# Tuning a nanobody against a Vibrionaceae MGMT family protein

A histidine near the end of a helix was the landmark of this binding site, with all three of a nanobody's binding loops (the CDRs) gathered around it. It belonged to the target, an MGMT family protein from Vibrionaceae.

Target sequence: MKWNQLLDLLKSSLPLGSITTYGELSDHLFGHREGGQSVRSMLQAAVDSDFTNSRFTNRVIYTNGKVADVNGQIYQLEAEGIEIKDNRVDLSKVKLVTF

Starting nanobody: QVQLVESGGGMVQPGGSLRLSCAASGFVFSLYRMSWVRRAPGKGPEWVSTIAVVPGKTNYADSVKGRFTISRDNAKNTLYLQMNSLKPEDTALYYCAATRFRGRPDHWGQGTQVTVSS

This is the structural model for those sequences.
Amino acid sequence: MKWNQLLDLLKSSLPLGSITTYGELSDHLFGHREGGQSVRSMLQAAVDSDFTNSRFTNRVIYTNGKVADVNGQIYQLEAEGIEIKDNRVDLSKVKLVTF
Amino acid sequence: QVQLVESGGGMVQPGGSLRLSCAASGFVFSLYRMSWVRRAPGKGPEWVSTIAVVPGKTNYADSVKGRFTISRDNAKNTLYLQMNSLKPEDTALYYCAATRFRGRPDHWGQGTQVTVSS
């Protein structure tokens, strides 16, 4: 899987104001939830290629709801209407896309 | 236009082998989990096997484990099912399915018939 294909998945699956998790993407891509580092590396490669790709990669957060706040992630998610407290999203209160 | 077209079904004696193919078009095949589902006469659908987006991860129903092998070729937009040691109980219409979101498959084929009989 190249980062372009992962980016295309995010663009077609995650509208503004929605999020998904590394675990959901890992399960979809690899059939298990332990591939979060591989997912993170592909997302960073997309951003390294063109920073405007962060608009889509910022909609991916940790499986437990934690937000790492890289690439302006918290600022963007709050602007999209997602409430963040102590660097964490309550997954029960957001539009969570599951794969 | 989205299409999934199965082929390779037929009649075979018990203990024989068949290889099914599913040709995909009209969507980005490499982004989808792919599955085989079968429907035996008078029965509901039974999940057979799933392959993840990355081809190294496969899962099988217990009834086919060790006998069937799922594989995919993303360059050819094709899903495969190698069926060995076939039994009369494997007789069914075999469907290819493509899934992105959790739940029901997004796309289905029309199926290919497999008949295992003496």

The structures and binding effects described here were a prediction model's presumably reasonable guesses, and none was measured. Numbering runs sequentially along each chain rather than by an antibody scheme.

That histidine was the target's H28. In the starting model, CDR1 also met the helix carrying the target's Q5, D8 and L9, CDR2 lay along its L29 to G31, and CDR3 reached its S12, S13, E24 and C-terminal tail. Each trial made one mutation in the parent, meaning the best nanobody up to that point.

## Trial 1: R100L

Looking at R100L, the predicted binding verdict was strongly unfavorable. In CDR3, R100 had rested against the target's L9, H28 and F99 and hydrogen-bonded to its S12. Leucine offered hydrocarbon but no polar tip, and the mutant could not be placed reliably on the target. The parent stayed.

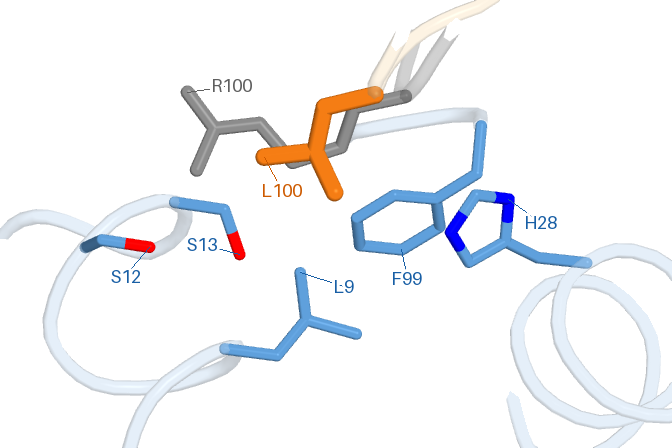
R100L near the target's L9, S12, S13, H28 and F99, with the old side chain in gray, the new one in orange and target residues in blue. Dashes in these pictures mark polar contacts in a single prediction; the text follows the consensus of the predictions, so the two can differ.

## Trial 2: R33Y

Under R33Y, modelled binding to the target was far worse. The binder's R33, in CDR1, had hydrogen-bonded to the target's H28. Tyrosine's rigid ring perhaps could not bring a donor to the same spot, though no dependable structure emerged to confirm this. Arginine was kept.

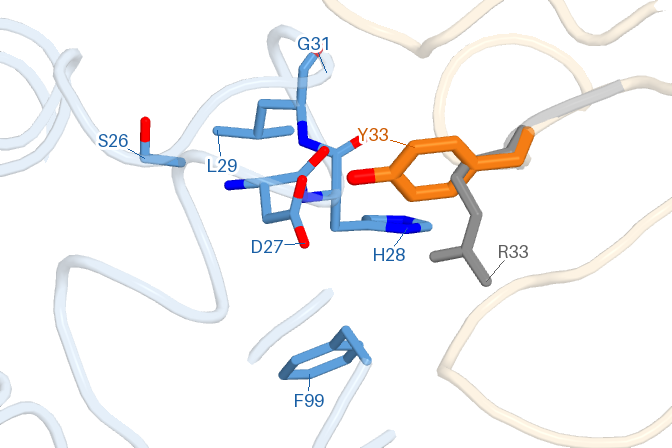
R33Y laid onto the parent's pose, beside the target's D27, H28 and L29.

## Trial 3: R102L

The predicted affinity conferred by R102L trailed the parent's by a wide margin. In CDR3, R102 had formed a salt bridge with the target's E24, paired backbones with its T98 and leaned on T98 and F99. The mutant's placement was uncertain, but a purely greasy side chain may have suited this partly charged spot poorly. The mutation was dropped.

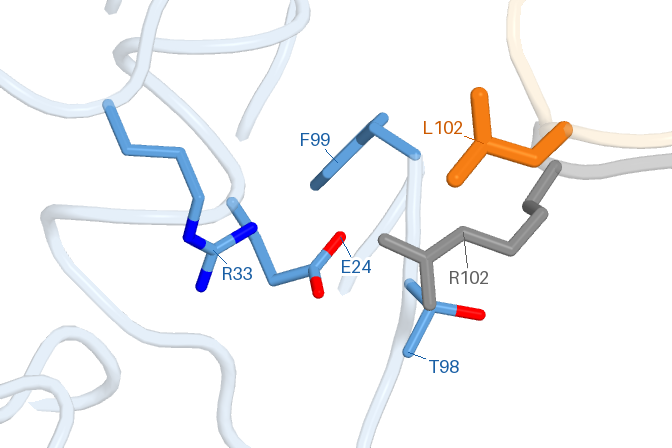
R102L laid onto the parent's pose, with the target's E24, R33, T98 and F99.

## Trial 4: S30M

Honestly, the S30M mutant looked like a big step backward in predicted binding. In CDR1, S30 had hydrogen-bonded to the target's Q5. Methionine removed the hydroxyl and added length, and without a trustworthy model of the complex, either could have been responsible. Serine remained.

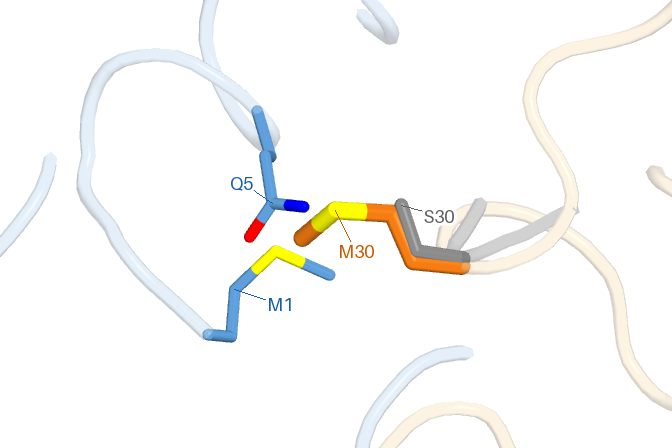
S30M laid onto the parent's pose, near the target's M1 and Q5.

## Trial 5: L31F

For L31F, the computed binding verdict was strongly favorable. In CDR1, L31 had nestled against the target's Q5, D8 and L9. Phenylalanine covered D8, L9 and S12 instead, and kept the backbone hydrogen bond to the target's H28.

Elsewhere, the binder's V53 gained a backbone hydrogen bond with H28, while its R100 drew away from the target's L9 and H28. The broad ring probably fitted the helix surface better and shifted how the loops sat. L31F was carried forward.

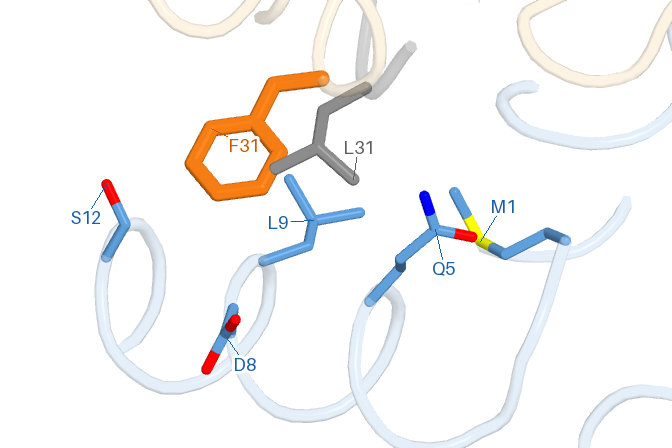
L31F with the target's Q5, D8, L9 and S12.

## Trial 6: R100I

Under R100I, binding was predicted to be far worse. In the new parent, R100 hydrogen-bonded to the target's S12 and S13 and lay against its F99. Isoleucine's short, branched side chain had nothing to offer those hydroxyls, which may explain why no convincing binding mode appeared. The parent stood.

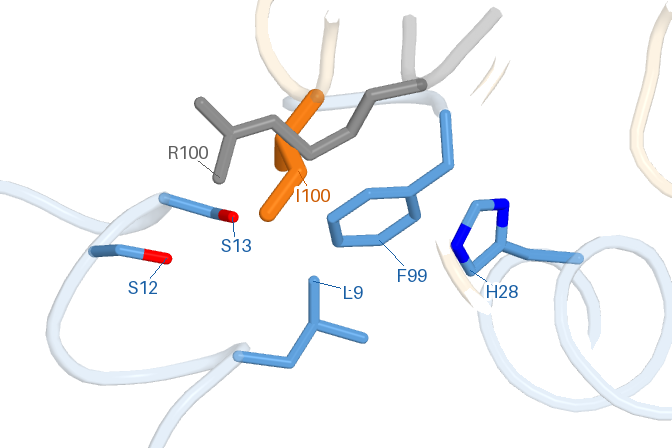
R100I among the target's S12, S13, H28 and F99.

## Trial 7: R100L

The expected affinity conferred by R100L, now alongside the binder's F31, fell far below the parent's. Leucine again could not replace arginine's bonds to the target's serines, and the complex was left unresolved. The improved CDR1 apparently could not compensate, so R100 was retained.

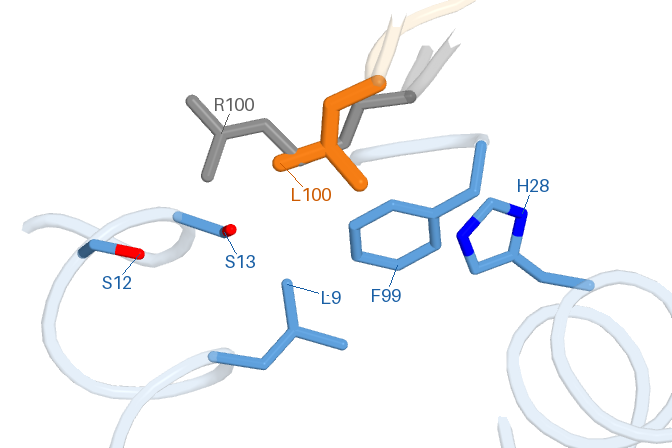
R100L beside the target's L9, S12, S13 and F99.

## Trial 8: S30T

The S30T mutant looked like an improvement in modelled binding. In this parent, S30 no longer bonded to the target's Q5 and only grazed its M1. Threonine brushed both, too lightly for the contacts to explain the gain. Unlike methionine, it kept the position small and polar. S30T joined L31F in the parent.

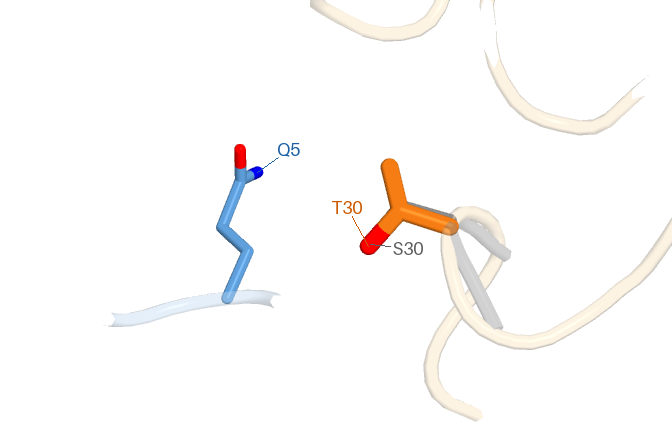
S30T next to the target's Q5.

## Trial 9: R100N

Looking at R100N, the predicted verdict on binding was heavily unfavorable. The parent's R100 touched the target's L9 and F99 while hydrogen-bonding to S12 and S13. Asparagine can form hydrogen bonds too, yet it gave no reliable complex. Polarity alone therefore seemed insufficient without arginine's reach or charge, and the mutation was discarded.

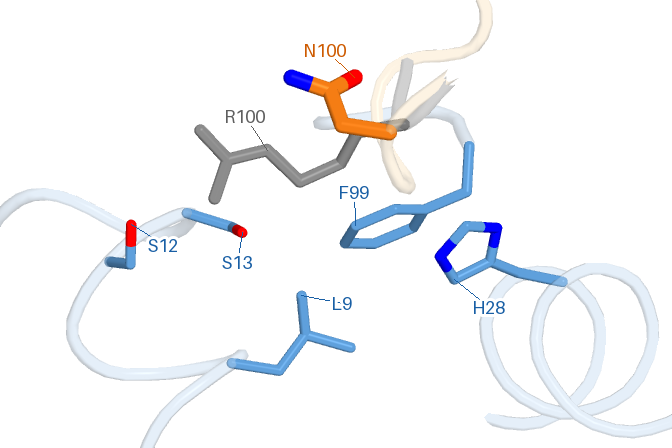
R100N laid onto the parent's pose, with the target's L9, S12, S13 and F99.

## Trial 10: K57D

Under K57D, computed binding was essentially unaffected. In CDR2, K57 had lain against the target's F30 and G31, and aspartate kept only the G31 contact. That even a charge reversal was tolerated suggested that lysine's charge contributed little. With no clear gain, the parent kept K57.

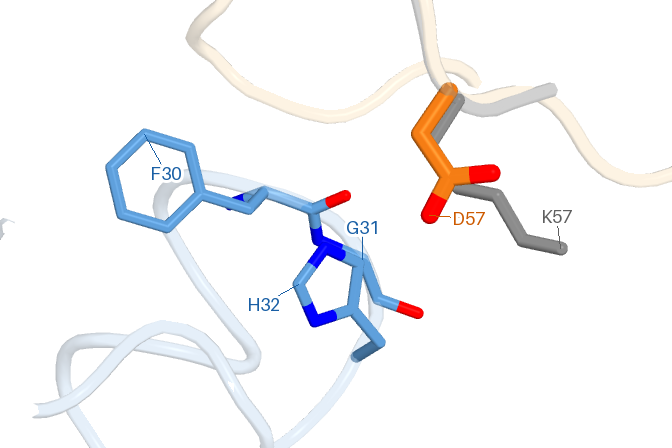
K57D near the target's F30, G31 and H32.

## Trial 11: V54D

The modelled affinity conferred by V54D trailed that of the parent. In CDR2, V54 had sat against the target's L29 and F30. Aspartate preserved the backbone hydrogen bond with L29 but gave up that packing, instead touching the target's M1 and bonding to its backbone. A polar bond to a chain end was probably poor payment for lost hydrophobic contact. Valine stayed.

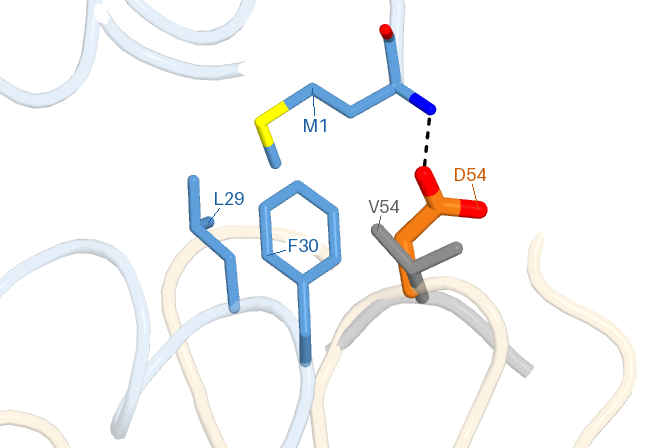
V54D with the target's M1, L29 and F30.

## Trial 12: R102K

Honestly, the R102K mutant looked like a wash for predicted binding. Lysine kept the backbone bond and packing with the target's T98. It lost the salt bridge to the target's E24, but also escaped the like charge of the target's R33, so the effects may have cancelled. Set beside R102L, this suggested that a long, positive side chain mattered more than that particular bridge. The parent kept R102.

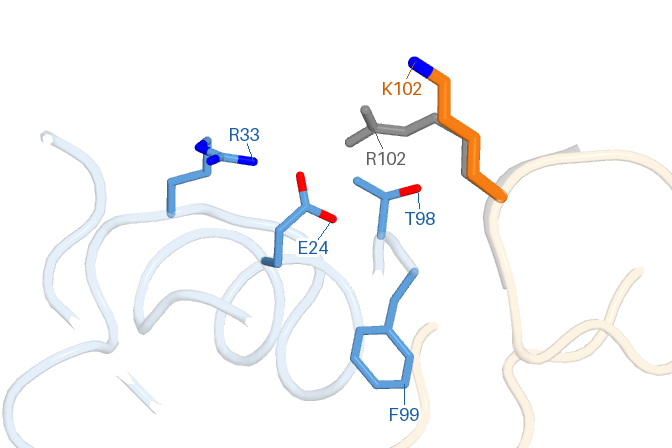
R102K among the target's E24, R33, T98 and F99.

## Trial 13: K57I

For K57I, the modelled binding verdict was strongly unfavorable. Isoleucine held on to the target's F30 but not its G31. Nearby, the binder's A52 lost contact with F30, and its V53 lost a backbone hydrogen bond with the target's L29. Since aspartate had been tolerated, the likely trouble was a bulky, beta-branched side chain disturbing CDR2. The parent was unchanged.

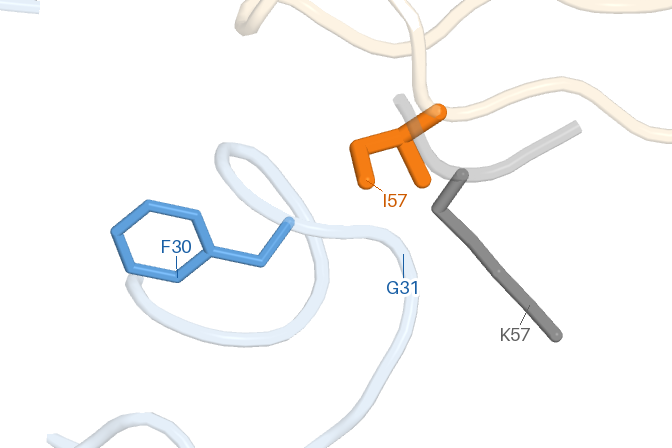
K57I beside the target's F30 and G31.

## Trial 14: F101R

Under F101R, binding was expected to be far worse. In CDR3, F101 had fitted against the target's S13, V97 and F99, a largely nonpolar patch. Arginine exchanged the flat ring for a flexible, charged chain that presumably suited the patch badly, and the mutant's position could not be pinned down. Phenylalanine was kept.

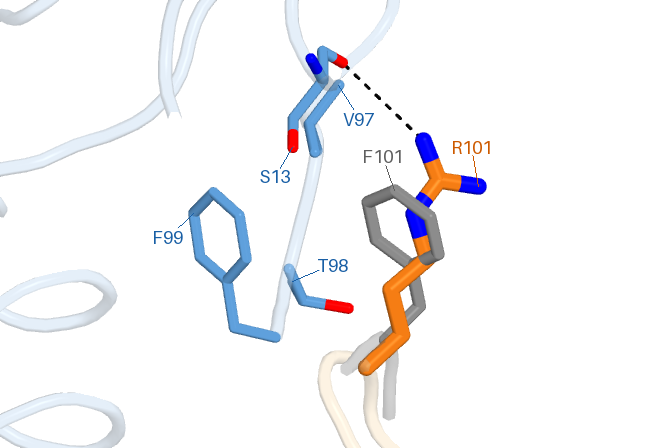
F101R with the target's S13, V97, T98 and F99.

## Trial 15: F31Y

The predicted affinity conferred by F31Y fell short of the parent's. Tyrosine retained the ring's contacts with the target's D8, L9 and S12 and the backbone bond to H28, and even added a hydrogen bond to D8's backbone. These contacts did not explain the loss, though stripping water from a hydroxyl can cost more than a new bond repays. F31 remained.

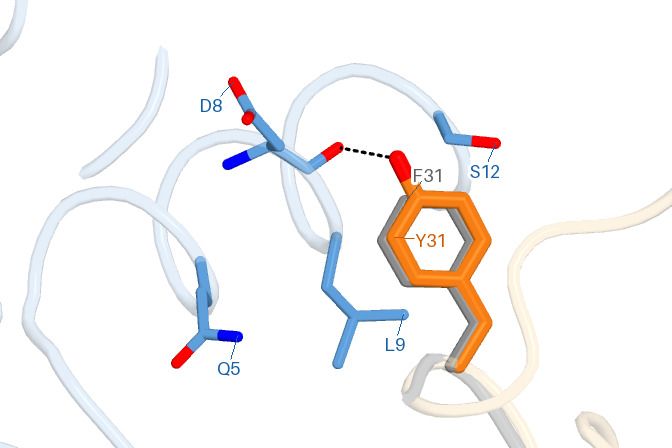
F31Y near the target's Q5, D8, L9 and S12.

## Trial 16: K57G

The K57G mutant looked like a step forward in computed binding. Where lysine had pressed against the target's F30 and G31, glycine merely skimmed F30, so added contact was not the reason. Given the neutral aspartate and costly isoleucine, backbone freedom may have helped CDR2 settle. K57G was carried forward.

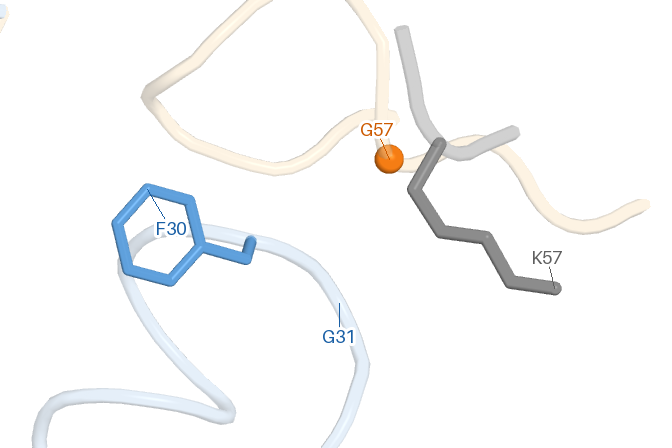
K57G beside the target's F30 and G31.

## The resulting design: S30T/L31F/K57G

The best design overall was S30T/L31F/K57G. It was predicted to bind far better than the starting nanobody, and its interface was modelled with confidence.

Final nanobody: QVQLVESGGGMVQPGGSLRLSCAASGFVFTFYRMSWVRRAPGKGPEWVSTIAVVPGGTNYADSVKGRFTISRDNAKNTLYLQMNSLKPEDTALYYCAATRFRGRPDHWGQGTQVTVSS

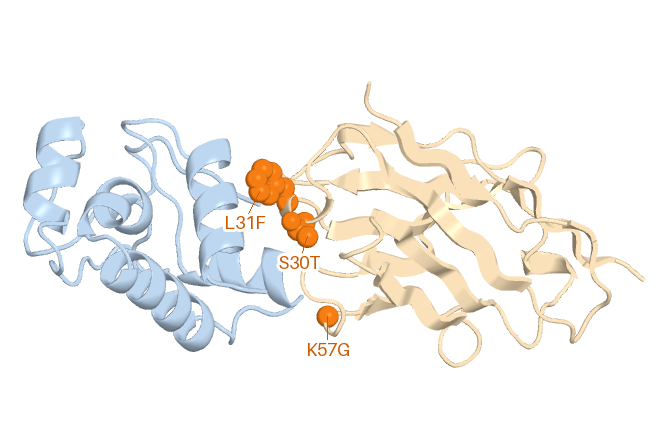
The whole final complex, with the target in pale blue, the binder in pale orange and S30T/L31F/K57G as orange spheres.

## What this target wants from a binder

In CDR1, the predictions favored phenylalanine at 31 against the target's D8, L9 and S12, ahead of both leucine and tyrosine. They also favored arginine at 33, bonding to the target's H28, and a small polar residue at 30, preferably threonine.

In CDR2, they favored compact nonpolar residues at 52 to 54 over the target's H28, L29 and F30, with the binder's V53 and V54 making backbone hydrogen bonds. Position 57 did best with no side chain.

In CDR3, they favored arginine at 100 to reach the target's S12 and S13, phenylalanine at 101 on its V97 and F99, and arginine or lysine at 102 along its T98.

The predictions argued against shorter, uncharged residues at binder positions 100 and 102, charge at the hydrophobic contacts of 54 and 101, methionine at 30, tyrosine at 33 and isoleucine at 57.